The binder, a nanobody, covers a patch of UPF0235 protein DFP90_10810 from Alphaproteobacteria that takes in the N-terminus, neighbouring strands and one face of a C-terminal helix.

Target sequence: MPVKPVCDGIHLFLRVTPKASANRLRSVELDGAGQARLKIQVTAPPEGGKANAAVIKLLSKALGIGKTSLRVVSGQTDRHKMLHIAGEPAEREKLIRDLLRENHV

Starting nanobody: QVKLEESGGGLVQAGGSLRLSCAASGSTSSIYAMGWFRQAPGKEREFVADISVSLGFTYYADSVKGRFTIYRDNYKNTVYLQMNSLKPEDTAVYYCNALVYGELGPYWGQGTQVTVSS

Structure prediction before any mutation:
């Protein structure tokens, strides 16, 4: 699972592809270290935090939560990112588990 | 591709137990989680429980914690839902689900009816 509960929310593990043809949630894959990551593509370029802002916007819409609940906490300039999603950990984890059961094609 | 086949549904009295089974077949080596959702008439489908394949970590909806147990046969691509202390509110169609690495959406079973009478 690309999600882990923490004391004040969850961590969500991502692989981000900038400069894609569309903003989309993609599949879950294992990285080389065995960490499951949700692949996300965004049209925004990687520069100046633009890709990070687009990722937050896409996930805010998909999860039905405010953008201020999401922040990048590692991998600011890396395709492998970790987000913190603030809120009740059990409730936020359920949102991700529900999201993974949607068809993203 | 993955095919899911549920079984074990039926009619049971309140306080009773049932065990649901879900067998996965096909290209099963990349399944990373299996789980159960349920849908009662007139309600949205809701999460019940899932289990990670590699580490066996389980997660439960609050409404079923302590009553339901999800577990997996490590030699078979089969997941079970042991449902104890059943209540009329547990009446629903129960759907098995599988998440697969590299796939854009989940696989769903056909559903199995669980009916709990008072």
């Amino acid at each position: 699972m690309p999600v882990k509960p923490v004391c004040d929310g969850i961590h969500l593990f991502l692989r981000v592809t900038p400069k894609a043809s569309a903003n989309r949630l993609r599949s879950v894959e294992l990285d080389g270290a065995g960490q499951a990551r949700l692949k996300i593509q965004v049209t925004a370029p990687p520069e100046g935090g633009k890709a990070n802002a687009a990722v937050i916007k896409l996930l805010s819409k998909a999860l039905g939560i405010g953008k201020t609940s999401l922040r990048v906490v590692s991998g600011q300039t890396d395709r492998h990112k970790m987000l913190h999603i603030a809120g009740e950990p059990a409730e936020r984890e359920k949102l991700i588990r529900d999201l993974l059961r949607e068809n993203h094609v | 591709q993955v095919k899911l086949e549920e079984s074990g549904g039926g009619l049971v009295q309140a306080g009773g137990s049932l065990r649901l089974s879900c067998a996965a077949s096909g290209s099963t080596s990349s399944i990373y989680a299996m789980g159960w959702f349920r849908q009662a008439p007139g309600k949205e489908r809701e999460f019940v429980a899932d289990i990670s394949v590699s580490l066996g970590f389980t997660y439960y909806a609050d409404s079923v914690k302590g009553r339901f147990t999800i577990y997996r046969d490590n030699y078979k691509n089969t997941v079970y839902l042991q449902m104890n202390s059943l209540k009329p509110e547990d009446t629903a169609v129960y759907y098995c689900n599988a998440l697969v690495y590299g796939e854009l959406g989940p696989y769903w079973g056909q559903g199995t009816q669980v009916t709990v009478s008072s």

Nothing here is measured: the structures are predictions, and each effect comes from comparing modelled interfaces. Numbering is sequential along each chain rather than by an antibody scheme, and all mutations are in the binder.

## Design 1: G102Y, P106Q

In CDR3, Gly102 pairs its backbone with target Val28, and Pro106 rests on target Arg101. With these mutations, the binder is predicted to bind more loosely. Tyr102 keeps the pairing and reaches target Glu29, while Gln106 hydrogen-bonds to the Arg101 backbone. Losses elsewhere, including binder Tyr59's bond to target Ala90, may outweigh those gains.

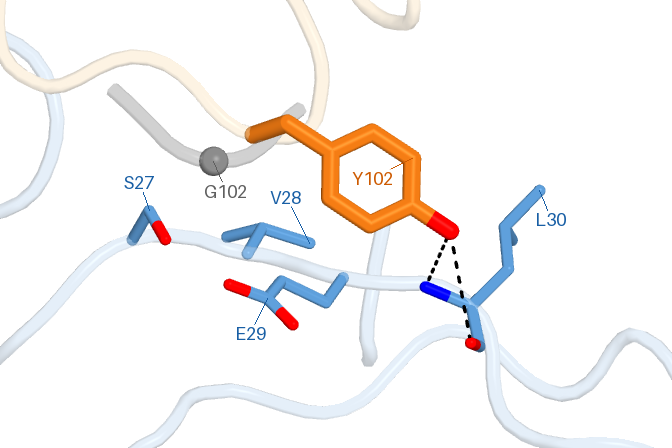
G102Y beside target Val28 and Glu29, with the old side chain gray, the new one orange and target residues blue. In every panel, a dashed line is a polar contact in that particular model; only those that persist from model to model count as bonds in the text.

## Design 2: D50Y, Y101W

Asp50 in CDR2 forms salt bridges with target Arg97 and Arg101, while Tyr101 in CDR3 lies across target Val28, Glu29 and Leu30. Following these mutations, binding is expected to be far weaker. No reliable complex emerges, though removing the charge and adding bulk are both plausible causes.

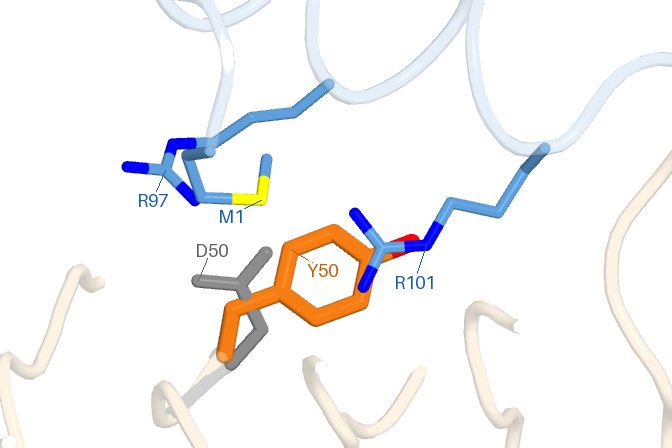
D50Y, overlaid on the earlier pose, near target Arg97 and Arg101.

## Design 3: L99G, L104P

Within CDR3, Leu99 contacts target Leu100 and Arg101. Leu104 touches target Arg26 and Ser27 and pairs its backbone with target His104. The computed verdict is strongly destabilizing for binding. The placement is uncertain, but glycine gives up a hydrophobic side chain and proline cannot donate a backbone hydrogen bond.

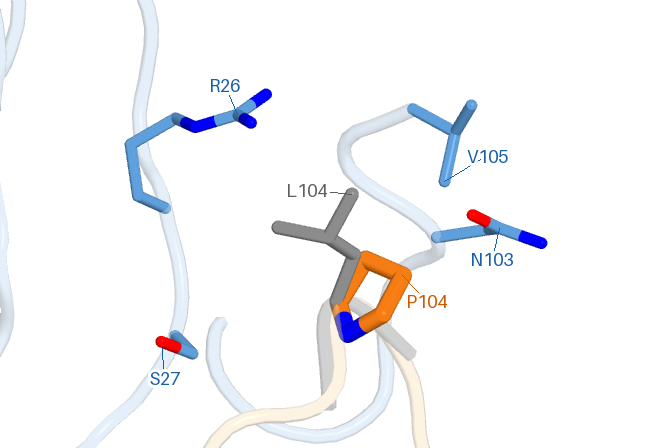
L104P, overlaid on the earlier pose, near target Arg26 and Ser27.

## Design 4: Y32F, Y101S

Tyr32 in CDR1 sits against target Met1 and Val28, and Tyr101 covers the adjoining strand. Against the running best, these mutations sharply lower predicted affinity. There is no trustworthy pose, but I suspect the lost ring at 101 more than the lost hydroxyl at 32.

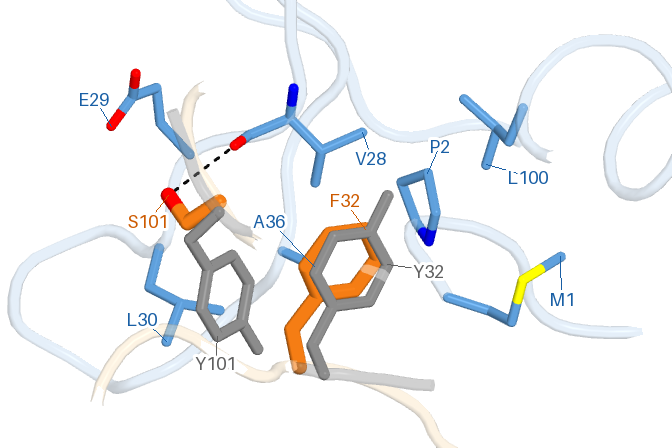
Y32F and Y101S with target Met1, Val28, Glu29 and Leu30.

## Design 5: L99G, P106D

Leu99 and Pro106 both lean on target Arg101. Modelling suggests that the mutated binder loses much of its affinity. Again it finds no convincing position. An acid near arginine sounds attractive, but it evidently cannot rescue a design lacking Leu99.

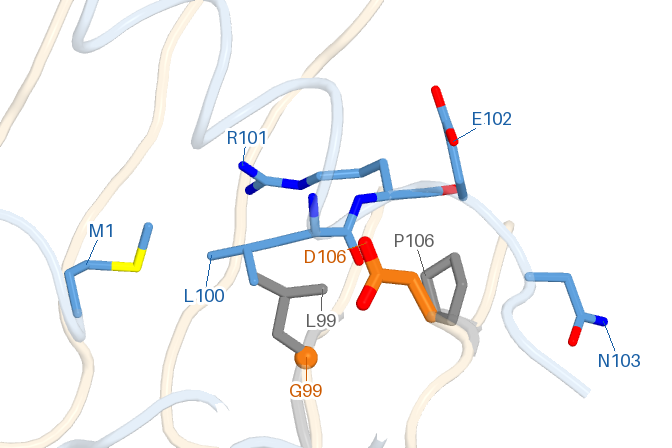
P106D and L99G, overlaid on the earlier pose, near target Leu100 and Arg101.

## Design 6: S54D, N97D

Ser54 in CDR2 has no consistent contact, and Asn97 in CDR3 hydrogen-bonds to target Arg101. With both mutations in place, predicted engagement improves, and this becomes the running best. Asp97 makes a salt bridge with Arg101 while keeping asparagine's shape. That is the likelier cause, since Asp54 still has no steady partner.

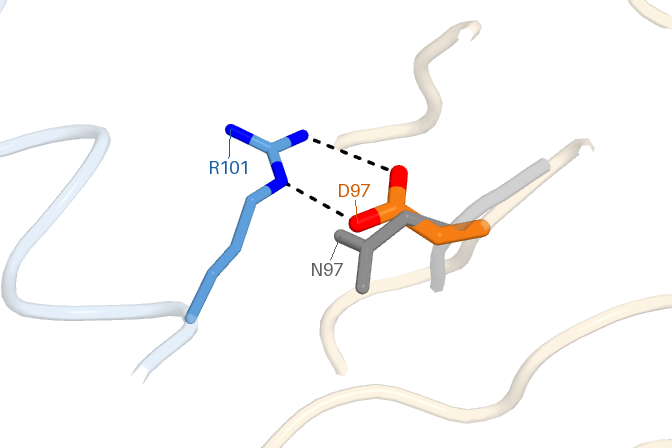
N97D next to target Arg101.

## Design 7: S52G, L55F

In CDR2, Ser52 only grazes target Met1, and Leu55 makes no lasting contact. This pair is predicted to bind more tightly and is carried forward. Phe55 settles on target Lys4 and Pro5, a good surface for a flat ring, and binder Phe47 and Asp50 now reach target Lys94. Gly52 may give the loop room to adjust.

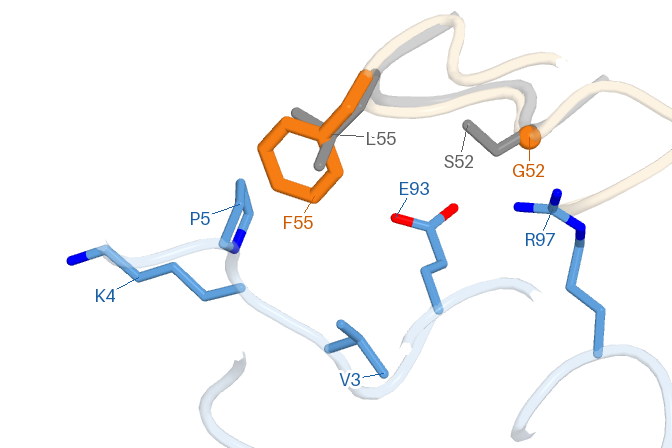
L55F and S52G near target Lys4, Pro5, Glu93 and Arg97, with the old binder overlaid on the new pose.

## Design 8: Y59R, L104I

Tyr59 in CDR2 now rests on target Lys94, and Leu104 on target Arg26, Ser27 and His104. After these mutations, the binder should bind much less tightly in the model. Arg59 puts positive charge near target Arg97 and Arg101, so repulsion is likely. Ile104 adds target Asn103, but other binder residues lose hold of target Lys94 and Leu100.

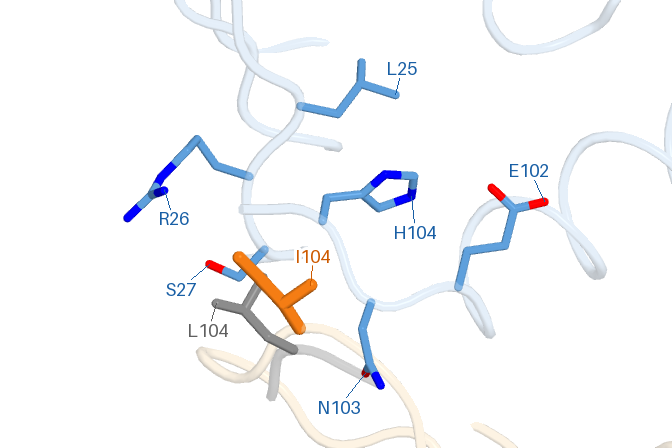
L104I among target Arg26, Ser27, Asn103 and His104.

## Design 9: D50E, D97F

Both aspartates form salt bridges with target Arg101, and Asp50 also with target Arg97. The change is computed to be destabilizing for binding. Glu50 keeps its bridges but loses close packing, Phe97 offers no charge, and the binder shifts. Short acids seem to fit these arginines better.

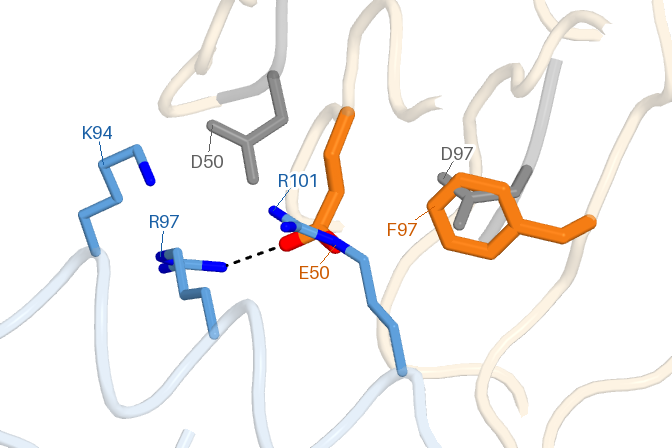
D50E and D97F facing target Lys94, Arg97 and Arg101.

## Design 10: Y101I, G102H

Tyr101 now hydrogen-bonds to the target Met1 backbone and contacts target Val28, Leu30 and Ala36, while Gly102 pairs with Val28. Relative to the running best, the mutations lower predicted affinity. His102 gains a hydrogen bond to target Glu29, but Ile101 reaches neither Met1 nor Ala36, which probably costs more.

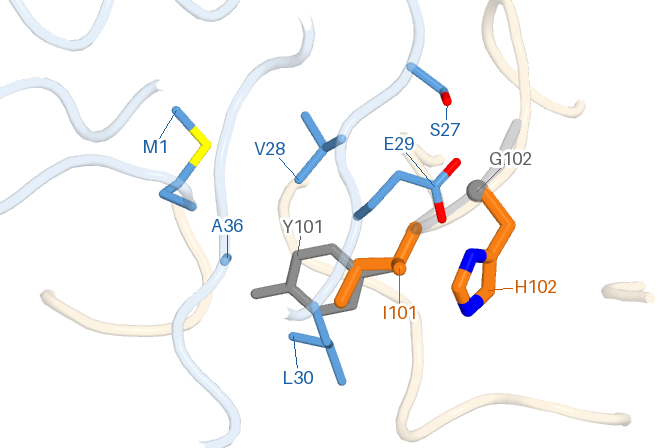
Y101I and G102H with target Met1, Val28, Glu29 and Ala36.

## Design 11: F55Y, E103K

Phe55 lies on target Lys4 and Pro5, and Glu103 in CDR3 just brushes target Ser27. Modelling suggests a gain in affinity, making this the running best. Tyr55 keeps the packing and adds a hydrogen bond to the target Val3 backbone. Lys103 remains peripheral, so the hydroxyl is the more visible explanation, though the charge reversal could contribute.

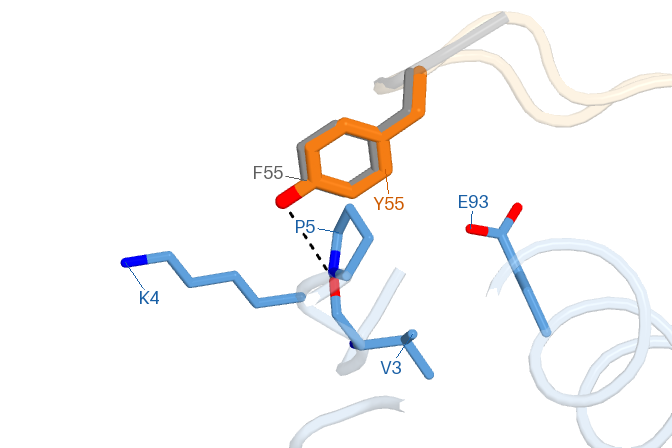
F55Y beside target Val3, Lys4 and Pro5.

## Design 12: G52S, Y55F

Gly52 lightly touches target Glu93 and Arg97, and Tyr55 holds target Val3, Lys4 and Pro5. With these reversions in place, the target is predicted to be engaged less well. Ser52 hydrogen-bonds to Glu93, but Phe55 retains only Pro5. The missing hydroxyl or a crowded loop could be responsible.

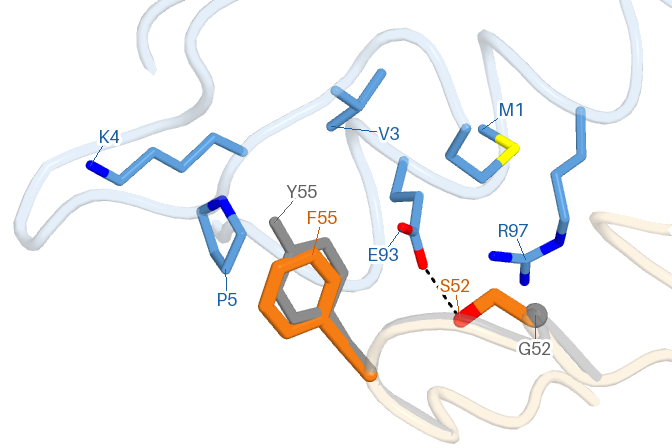
Y55F and G52S near target Val3, Pro5, Glu93 and Arg97.

## Design 13: Y55G, L104I

Tyr55 covers the target's N-terminal strand, and Leu104 now touches just target Arg26. This combination is predicted to bind far more loosely. Gly55 loses its grip on the strand. Ile104 touches more residues, yet packing elsewhere on target Lys94 and Leu100 slips again, hinting that its branched shape nudges the binder.

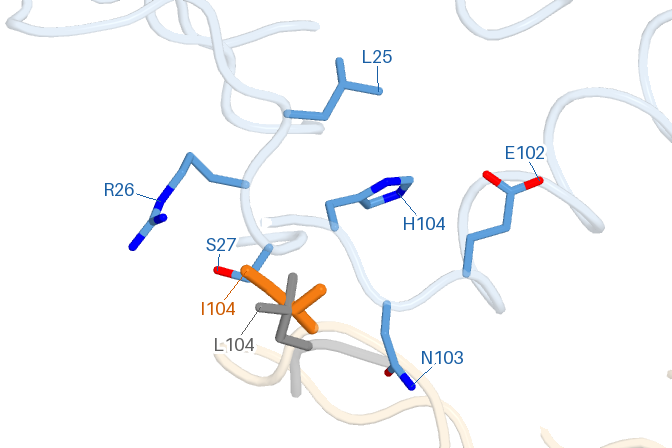
L104I beside target Arg26, Ser27, Asn103 and His104.

## Design 14: T58S, L99F

Thr58 in CDR2 skims target Arg97, and Leu99 nestles against target Leu100 and Arg101. Following the mutations, expected binding is much weaker. Ser58 has no steady contact and Phe99 keeps leucine's partners, but binder Asp54, Tyr55 and Tyr101 lose their hydrogen bonds to the target's N-terminal backbone. The larger ring may wedge the surfaces apart.

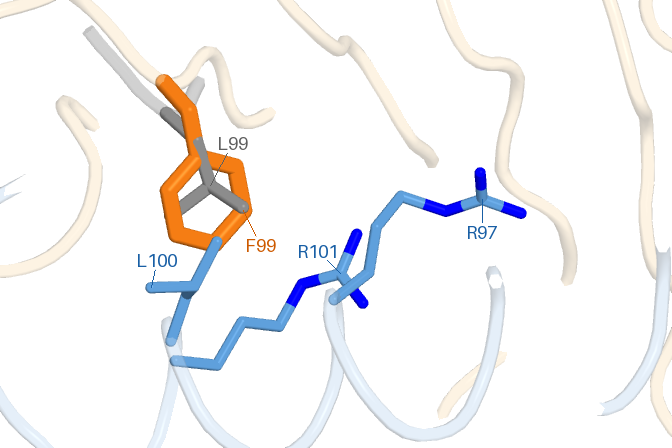
L99F against target Leu100 and Arg101.

## Design 15: D97Q, Y101V

Asp97 pairs with target Arg101, and Tyr101 spans target Met1, Val28, Leu30 and Ala36. The predicted effect on binding is strongly destabilizing. Gln97 trades the salt bridge for a neutral hydrogen bond, and Val101 misses Met1 and Ala36. Two anchors probably weaken at once.

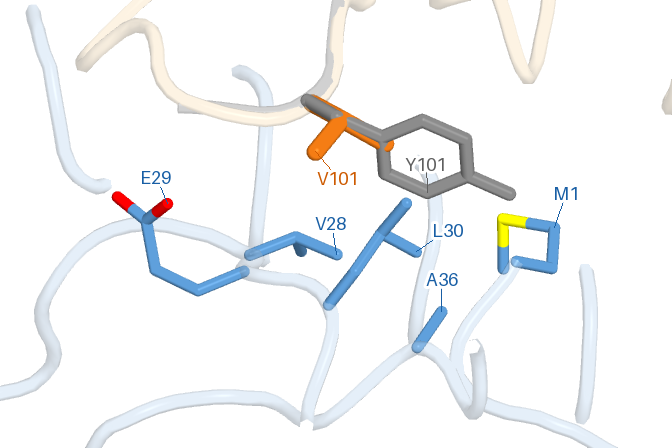
Y101V with target Met1, Val28, Leu30 and Ala36.

## Design 16: F57S, L104P

Phe57 in CDR2 fits between target Pro5, Ala90 and Glu93, while Leu104 touches target Arg26. Taking the running best as baseline, computed affinity drops. Ser57 hydrogen-bonds to Glu93 but gives up the ring's packing, and Pro104 hardly meets the target. Either loss could explain it.

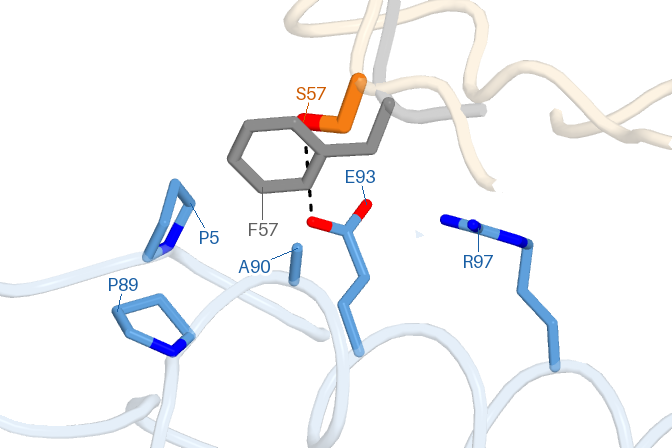
F57S near target Pro5, Ala90 and Glu93.

## Design 17: Y32M, Y55Q

Tyr32 contacts target Met1, Val28 and Leu100, and Tyr55 holds target Val3, Lys4 and Pro5. Modelling suggests that affinity stays about the same, so the running best stands. Met32 covers the same hydrophobic patch, and binder Leu99 picks up target Arg97. These may offset Gln55 keeping only Pro5, and the Val3 bond is apparently dispensable here.

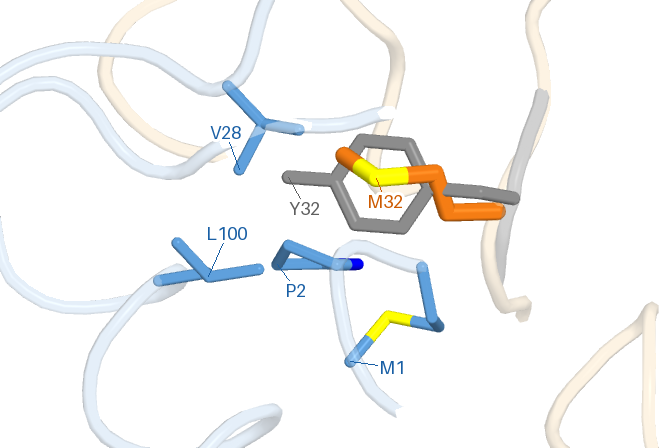
Y32M against target Met1, Val28 and Leu100.

## Design 18: F57W, L104I

Phe57 sits among target Pro5, Ala90 and Glu93, with Leu104 on target Arg26. With these mutations in place, predicted engagement is worse. Trp57 moves to target Met1 and Arg97, perhaps too large for the original niche. Ile104 again spreads its contacts, and binder Tyr55 loses its bond to target Val3.

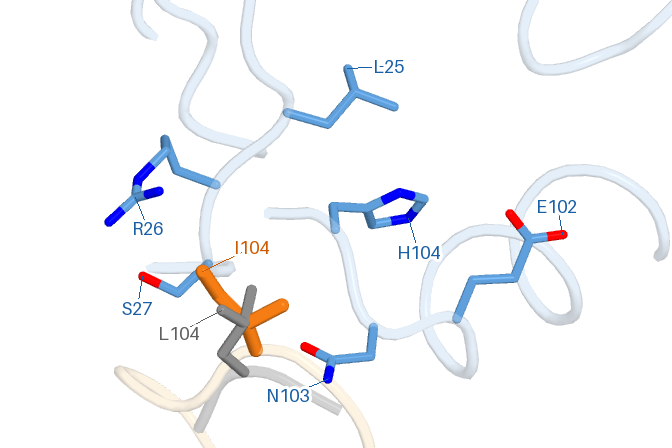
L104I with target Arg26, Ser27, Asn103 and His104.

## What the target wants

The best overall is design 11, carrying S52G, S54D, L55Y, N97D and E103K. Its modelled interface is confident, and its predicted binding is far better than the starting nanobody's.

Final sequence: QVKLEESGGGLVQAGGSLRLSCAASGSTSSIYAMGWFRQAPGKEREFVADIGVDYGFTYYADSVKGRFTIYRDNYKNTVYLQMNSLKPEDTAVYYCDALVYGKLGPYWGQGTQVTVSS

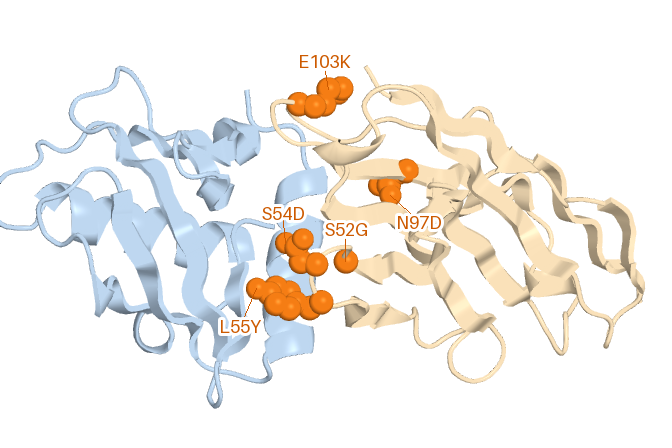
The final complex, with the target pale blue, the binder pale orange and side chains that differ from the start as orange spheres.

Mutations always come in pairs here, so individual roles are inferred. On the helix, the predictions favor short acids at binder positions 50 and 97, facing target Arg97 and Arg101, with leucine at 99 against target Leu100.

On the strands, they favor binder Tyr101 across target Val28 and Leu30, Gly102 pairing with Val28, and leucine at 104. Toward the target's N-terminus, they favor Phe57 and a tyrosine at 55 against target Pro5, with glycine at binder position 52. Position 32 appears to accept either tyrosine or methionine on its hydrophobic patch.

The predictions argue against positive charge at 59, resizing the side chains at 57, 99 or 101, and isoleucine or proline at 104. An added contact tends not to pay when existing anchors loosen.